The target is a DUF2262 domain-containing protein from Flavobacteriaceae: MGLFDFFKKQPKFQDEVFGLLTYNVFKDNTKNFYSGDILFQGFLIGITIDAKDKGPSQLQKDFFKKLTSDYKNIKDEIILPFLQIELEDTIEESGLANFDTEFELDGISIGYISNQKTEWSVTYDSKPMRHFVTIDFDGMTPKDMMIDG

The starting design is a 64-residue minibinder: MIIDIRDYVGKIVKINFGGEEELYLVLRSEEDGKIRFYLQNVNNPDDVVPVRYKILLKILEELR

This is the structural model for those sequences.
């Protein structure tokens, strides 16, 4: 899998935090986003960042650094309890016991960030469900879950 | 907006990159217990590019 092979005709952007990114440009420029692969928690995952043509904002870079340092706690104290509730009708009560091996971290998406809103998401490739599971956040509050793929 | 990628698997999508429109077949496979997506250029089938789920989803959302 090669980052630059995916959208060979789109501009590239070298970011100090996210590394080499592709800038995905659409007719509606409010839909533009940066994408790439990044090492996160020992896994090579996909990253998307909603931003204009000057690259990810300092707020988005600062947020990703905080997310990187806090991820284990966010997973154990927020993601797992949330999924335990949201997946109770889909998976057995103990079905998250092997979460780290059965839900492979696949991607993180970061929206525009303001002082009032920090929208982002985390996506897992779930072996037991054979689908992707995405959790949407505002800050540290999980807002929604989607099963797709 | 509907974001169900399953509706696009096996479909041909038109993607505009830098003013050039190309047709891609959206492919899904399971490899070593992992879900993989690919875009295959319809006019050049040897041109098969892996794409991560969330990136593909964002591209497809723009096409609507």
């Amino acid at each position: 899998m090669g980052l630059f092979d995916f959208f060979k005709k789109q501009p590239k952007f070298q970011d100090e935090v996210f590394g080499l990114l592709t800038y995905n440009v659409f007719k509606d420029n409010t839909k533009n986003f940066y994408s790439g692969d990044i090492l996160f928690q020992g896994f090579l995952i996909g990253i998307t960042i909603d931003a204009k043509d000057k690259g990810p904002s300092q707020l988005q870079k600062d947020f990703f650094k905080k997310l990187t340092s806090d991820y284990k706690n966010i997973k154990d104290e927020i993601i797992l309890p949330f999924l335990q509730i949201e997946l109770e009708d889909t998976i057995e009560e103990s079905g998250l016991a092997n979460f780290d091996t059965e839900f492979e971290l696949d991607g993180i998406s970061i929206g525009y960030i303001s002082n009032q809103k920090t929208e982002w998401s985390v996506t897992y490739d779930s072996k037991p469900m054979r689908h992707f599971v995405t959790i949407d956040f505002d800050g540290m509050t999980p807002k929604d879950m989607m099963i797709d793929g | 907006m509907i974001i169900d990628i399953r509706d696009y698997v096996g479909k041909i999508v038109k993607i505009n990159f830098g003013g050039e429109e190309e047709l891609y077949l959206v492919l899904r496979s399971e490899e070593d217990g992992k879900i993989r997506f690919y875009l295959q250029n319809v006019n050049n089938p040897d041109d098969v590019v892996p794409v991560r789920y969330k990136i593909l989803l964002k591209i497809l959302e723009e096409l609507r």

The site on the target combines a helix bearing F6 and F7 with a sheet that presents aromatic residues (F33, F132), glycines (G46, G107) and acids (D37, D106, D148). The binder meets it with several strands, their loops and a helix. All structures here are models, and every statement about binding is a prediction computed from them, not a measurement. Mutations are always in the binder, and each mutant is compared with the reference, the best design up to that point.

The first mutant combines I to L at position 35, V to K at 49, R to I at 52 and K to Q at 54, and the modelled interaction gets weaker. Binder R52, in the loop before the helix, forms salt bridges with target D37 and D106 and a hydrogen bond to the backbone of target L44. Isoleucine can do neither and only rests against target G46. Binder L35 lacks the backbone hydrogen bond that I35 makes to target D125, and K49 still lies on target F6. New hydrogen bonds from Q54 to target I108 and S121 apparently do not compensate, though no single mutation can be blamed.

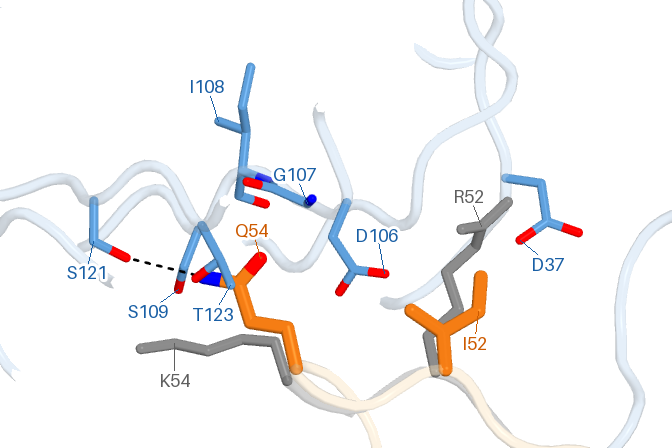
R to I at 52 and K to Q at 54 with target D37, D106, I108 and S121; in the close-ups, old side chains are gray, new ones orange and target residues blue. Only one of the repeated predictions is pictured each time, with dashes for its possible hydrogen bonds; the description keeps to bonds found in a majority of the models.

Changing P to A at position 50 is predicted to be neutral. This strand residue only grazes the target's N-terminal region in either form, and a contact gained between binder V49 and target L3 makes no evident difference. Proline stays.

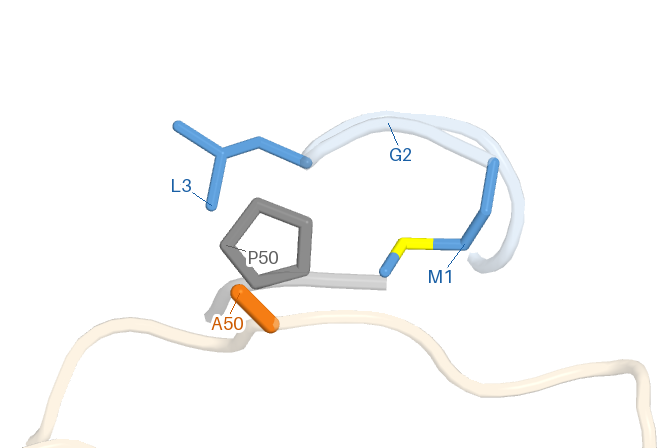
P to A at 50 with target M1, G2 and L3.

K to V at position 54, in the binder's helix, is computed to be favorable. Lysine lies against target S109 without a salt bridge, whereas valine settles onto target G46, T48 and G107. Glycines leave room on the face of a sheet, and a compact nonpolar side chain probably fills it without the cost of stripping water from a charge. V54 enters the reference.

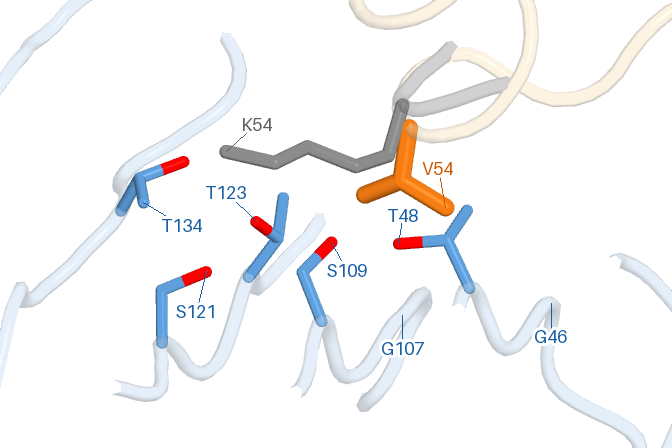
K to V at 54 with target G46, T48, G107 and S109.

Together, I to A at position 15, F to I at 37, L to N at 39 and E to Q at 62 are predicted to destabilize the complex severely. The model cannot place this mutant reliably, so only the old contacts can be read: binder F37 on target F132, L39 on target F6, and E62 on target F26 and K31. Binder I15 has no consistent partner. Shrinking or polarizing three hydrophobic strand residues might damage both the interface and the binder's own fold.

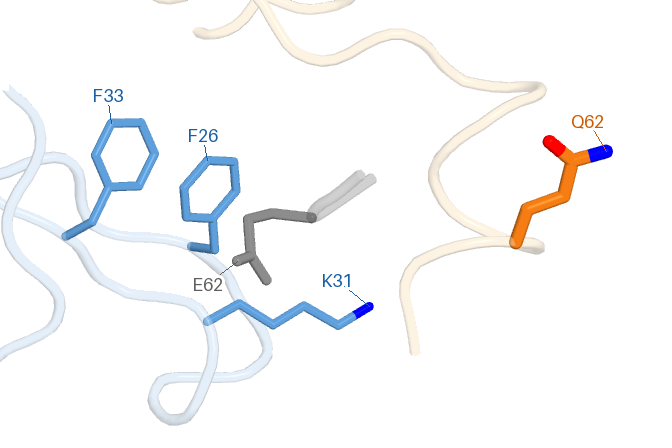
E to Q at 62, laid onto the reference pose, with target F26, K31 and F33.

A mutant with I to P at position 3, F to H at 17, Y to F at 24 and I to F at 59 leaves the modelled interaction essentially unchanged. Binder H17 gives up the phenylalanine's packing on target F7 and F26 but hydrogen-bonds to target Q10 and N24. Meanwhile binder F59 lies among target F7, F26 and F33, so one ring may cover what the other vacates. Binder F24 reaches target L3, and position 3 remains peripheral. The reference stands.

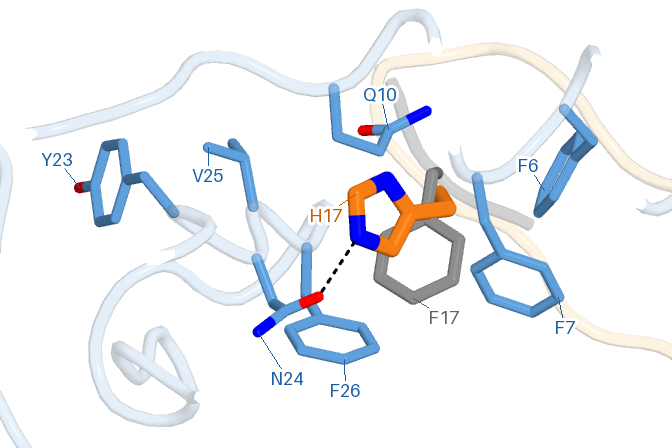
F to H at 17 with target F7, Q10, N24 and F26.

R to G at position 28, R to L at 52, I to E at 55 and K to S at 58 are jointly computed to be highly unfavorable, and no dependable binding geometry emerges. In the reference, binder R52 pairs with target D37, K58 pairs with target D50, and I55 covers target F33 and S35; binder R28 makes only glancing contact. Removing those salt bridges while putting a carboxylate beside an aromatic ring plausibly undermines the seating of the helix.

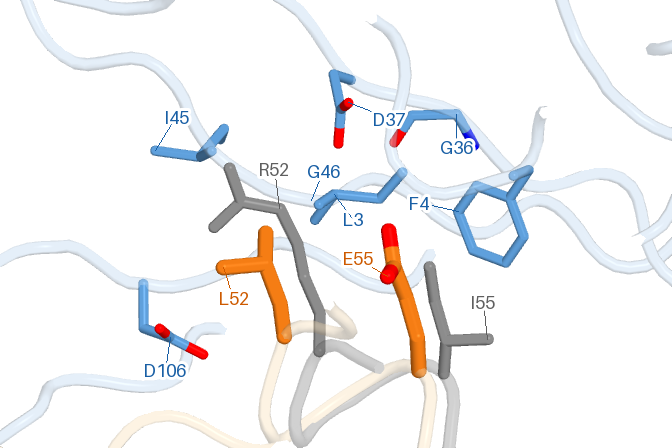
R to L at 52 and I to E at 55 with target D37, I45, G46 and D106.

With I to L at position 5, R to Y at 28, E to N at 30 and E to D at 62, the modelled interaction gets much weaker. Binder N30 cannot keep the glutamate's salt bridge to target R130, and binder I35 loses its backbone hydrogen bond to target D125. Yet L5 keeps its hold on target D148, position 28 stays marginal, and D62 gains a salt bridge to target K31. The contacts do not account for so large a loss.

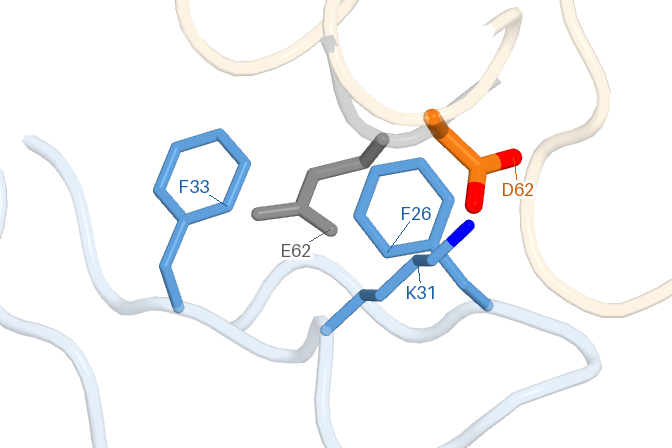
E to D at 62 with target F26, K31 and F33.

Pairing R to N at position 52 with V to L at 54 is predicted to be neutral. Asparagine loses the salt bridge to target D37 but hydrogen-bonds to both the side chain and backbone of target D106. Leucine shifts toward target I108 and T123 while still covering G107. Position 52 can therefore do without a charge in this setting, perhaps because it still donates hydrogen bonds. Neither mutation is adopted.

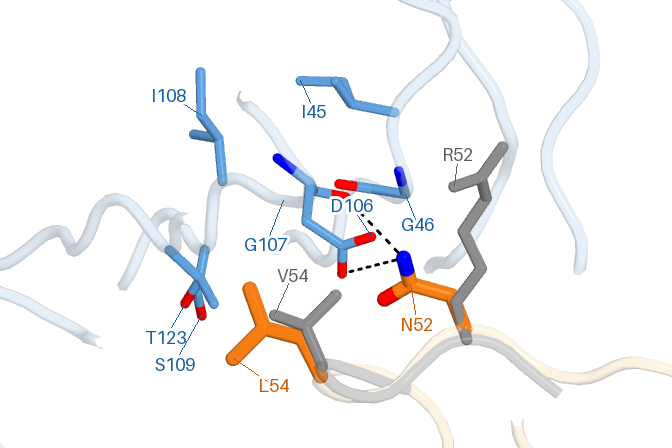
R to N at 52 and V to L at 54 with target G46, D106, G107, I108 and T123.

F to L at position 17, together with E to A at 62, is predicted to stabilize the complex. On the binder's first strand, leucine keeps the contacts with target F7 and F26 and touches N24 in place of Q10. In the helix, alanine reaches target F26 and K31 just as glutamate does. Leucine may fit more closely, or alanine may help by favoring the helix and removing a charge next to a ring. Both are carried forward, their contributions unresolved.

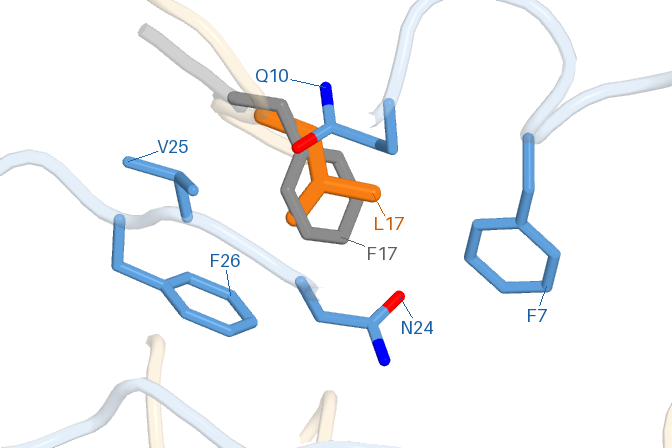
F to L at 17 with target F7, Q10, N24 and F26.

I to E at position 59 is computed to be strongly unfavorable, leaving the mutant without a trustworthy placement. This helix isoleucine sits against target F6, F7 and F33. A carboxylate there would probably have to shed its water among rings that offer no countercharge.

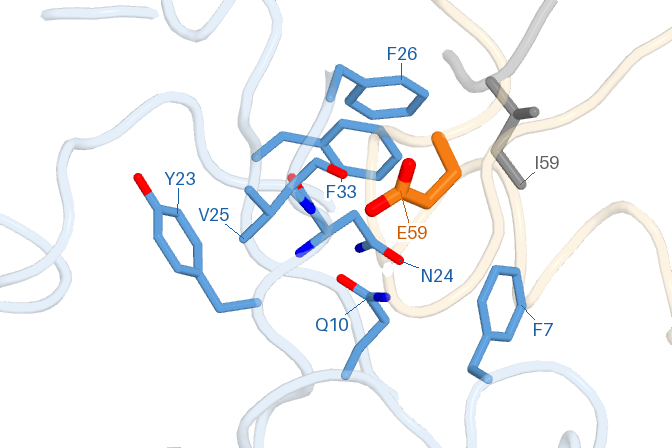
I to E at 59, laid onto the reference pose, with target F7, N24, F26 and F33.

When the mutation is instead I to S at position 59, the modelled interaction gets weaker, though less drastically. Serine hardly reaches target F26 and F33. Nearby packing also loosens, as binder I15 leaves target F6 and binder L17 leaves target N24 and F26. The small side chain seems to leave the aromatic cluster underfilled.

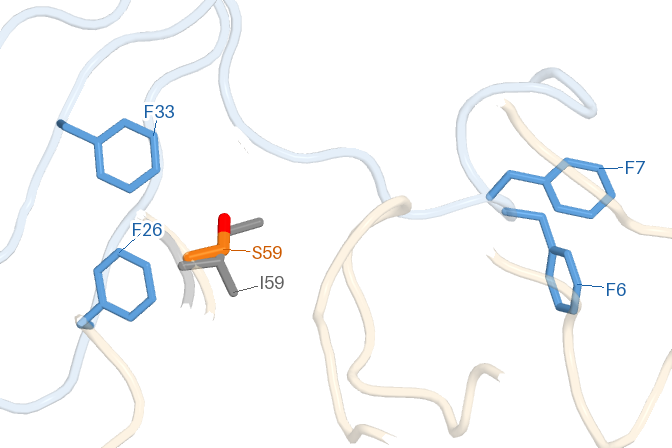
I to S at 59 with target F6, F7, F26 and F33.

I to Q at position 59 is predicted to be neutral. The neighboring contacts lost with serine are lost here too, but glutamine is long enough to lie on target F33 and hydrogen-bond to target N24. Binder R64 also gains a backbone hydrogen bond to target K31. Since glutamine and glutamate are nearly the same shape, the comparison suggests that this site tolerates polarity but rejects a negative charge. The reference keeps isoleucine.

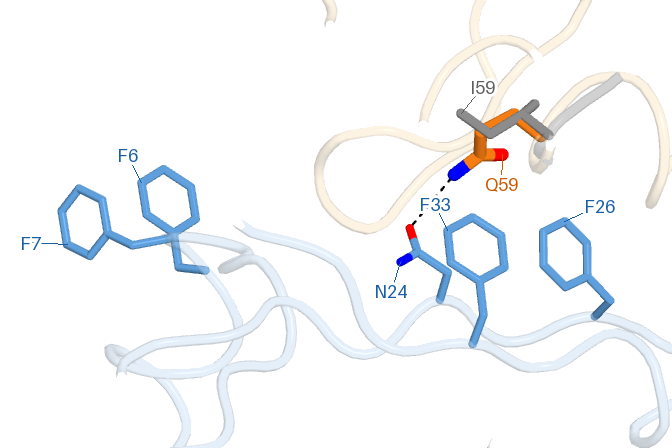
I to Q at 59 with target F7, N24, F26 and F33.

Trimming I to V at position 5 is predicted to be beneficial. Both side chains rest on target D148, and both residues make the same backbone hydrogen bond to it. The differences lie elsewhere: binder R6 gains a hydrogen bond to the backbone of target I147, E22 meets target F6, and L39 moves from target F6 to F7 as I55 leaves that ring. A subtle reseating is possible, but the local contacts give no clear reason. V5 joins the reference.

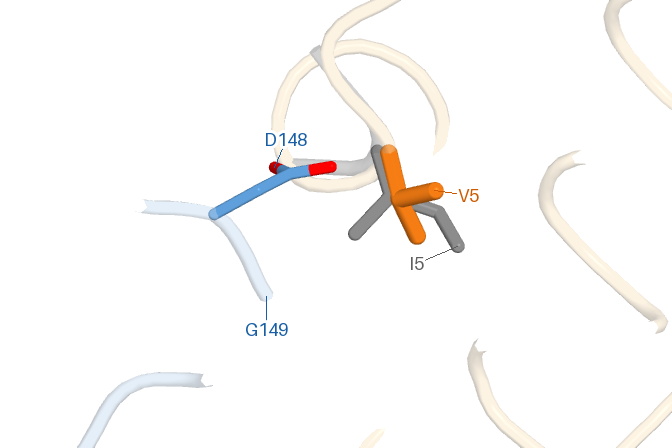
I to V at 5 with target D148 and G149.

The modelled interaction gets stronger with I to R at position 2, D to T at 4, K to E at 34 and Y to L at 53. In the binder's N-terminal loop, R2 forms a salt bridge with target D136 and lies along target M146, while T4 replaces a like-charge approach to target D148 with a hydrogen bond. Both suit this acidic edge. The other mutations look mixed. Binder E34 exchanges a salt bridge to target E104 for one to K127 and sits near the acids E104 and D125. Binder L53 stays on target F132 but loses the tyrosine's hydrogen bond to D148. All four pass into the reference, and the credit belongs to the set.

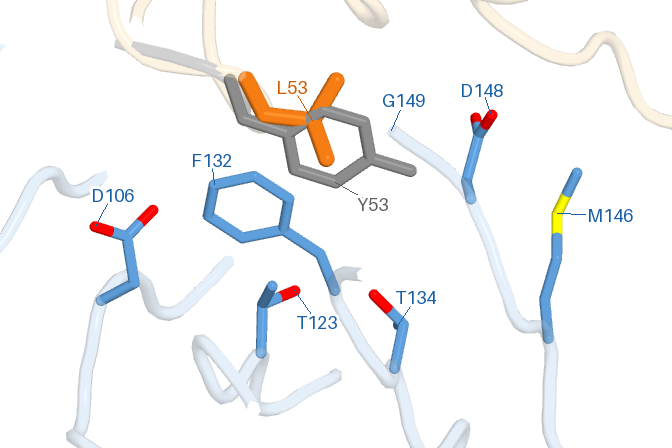
Y to L at 53 with target T123, F132 and D148.

G to L at position 18 and N to I at 44, both in loops, produce no appreciable change in the modelled interaction. Binder L18 preserves the glycine's main-chain hydrogen bond with target V25 and adds packing on target Q10, P11 and V25. Position 44 only skims the target either way. Extra contact at the rim does not necessarily pay, and the reference is retained.

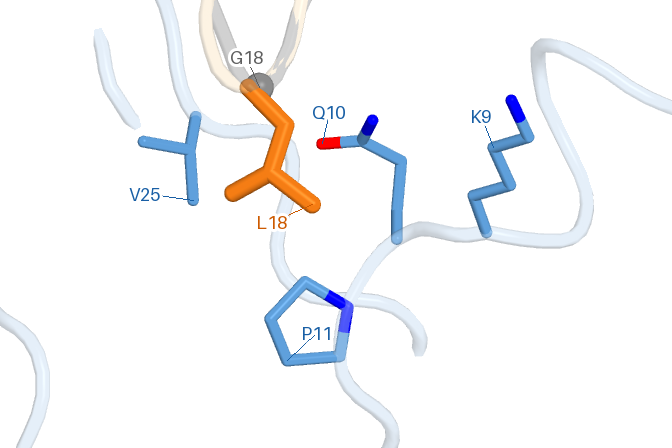
G to L at 18 with target Q10, P11 and V25.

The combination of G to K at position 33 and F to Q at 37 is predicted to be deleterious. Binder position 33 remains at the fringe, near target K127. Binder F37 covers target F132 and G149, which glutamine scarcely reaches, and binder T4 loses its hydrogen bond to target D148. Lost aromatic packing is the likelier cause, although replacing a loop glycine could also strain the binder.

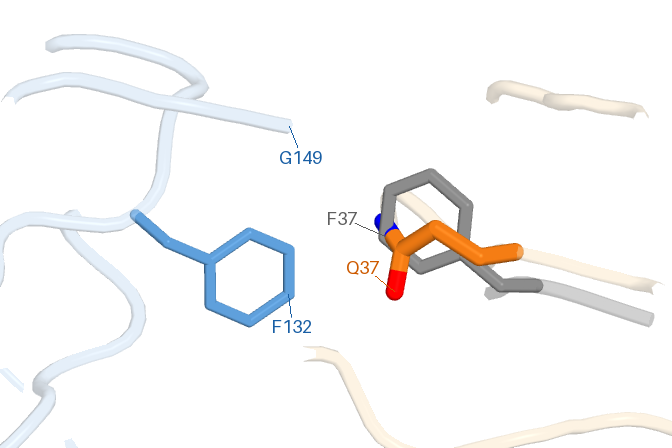
F to Q at 37 with target F132 and G149.

R to I at position 2, E to F at 22, R to Q at 28 and L to T at 63 are together predicted to destabilize the complex. Restoring isoleucine removes the salt bridge to target D136, and binder Q28 lacks the arginine's hydrogen bond to the backbone of target G149. Binder T4 again loses its hydrogen bond to target D148. Binder F22 and T63 keep their predecessors' partners, target F6 and F26 respectively, so the loss probably arises along the target's acidic edge.

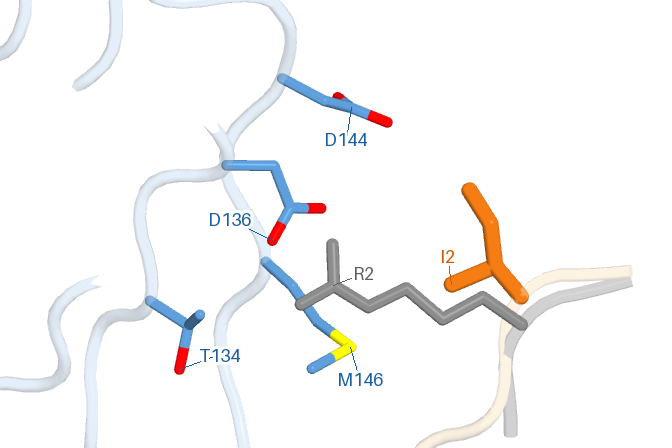
R to I at 2 with target D136, D144 and M146.

A mutant carrying R to Y at position 6, N to D at 16, L to N at 17 and I to T at 35 is computed to be unfavorable. Binder L17 nestles among target F6, F7, Q10, N24 and F26, whereas asparagine lies only against target K9. Binder D16 loses the hydrogen bond to the backbone of target K27, binder G18 parts from target V25, and T35 keeps target F132 but not R130. New hydrogen bonds from binder Y6 to target H131 and G149 seem insufficient to offset this loosening.

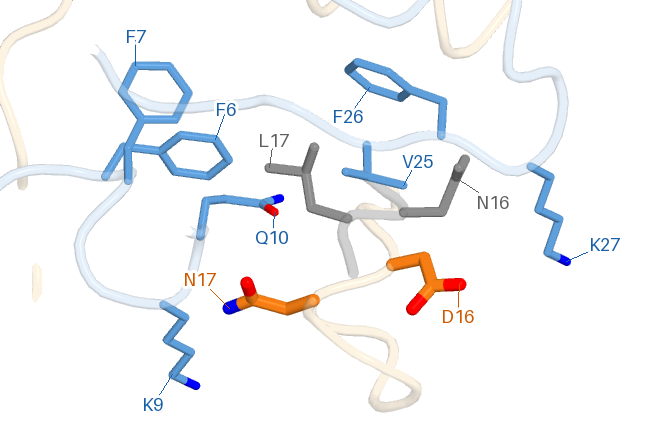
L to N at 17 and N to D at 16 with target F7, K9, F26 and K27.

The best design overall is the reference that carries R2, T4, V5, L17, E34, L53, V54 and A62: MRITVRDYVGKIVKINLGGEEELYLVLRSEEDGEIRFYLQNVNNPDDVVPVRLVILLKILEALR

Its complex is modelled with confidence, and its predicted interaction is much stronger than that of the starting design.

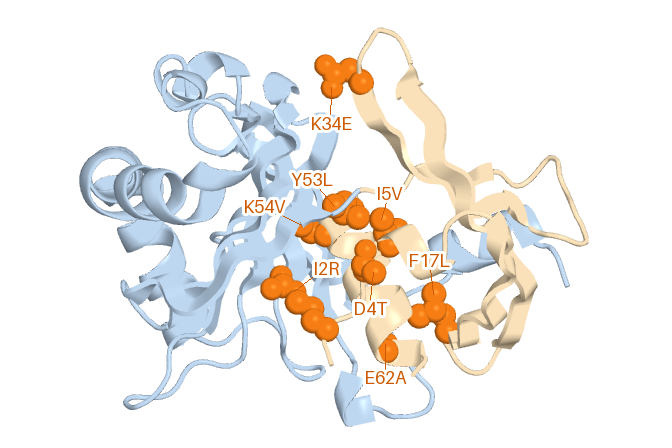
The whole final complex, with the target pale blue, the binder pale orange and side chains that differ from the start as orange spheres.

For this target, the predictions favor nonpolar cover for the exposed phenylalanines. Around target F6, F7, F26 and F33, that means leucine at binder position 17, isoleucine at 55 and a sizeable uncharged residue at 59, with alanine sufficient at 62. Target F132 is well served by binder I35, F37 and L53, and the glycine-lined patch by a compact hydrophobe such as valine at 54. Of these, only positions 54 and 59 are tested alone.

Around that packing, the models favor partners for the target's acids: arginine or asparagine at binder position 52 near target D106, lysine at 58 for target D50, arginine at 2 for target D136, and threonine at 4 with valine at 5 beside target D148. They disfavor a negative charge or a very small side chain at 59. On the less direct evidence of combined mutations, they also disfavor aliphatic residues at 52, glutamate at 55, asparagine at 17 and loss of the ring at 37.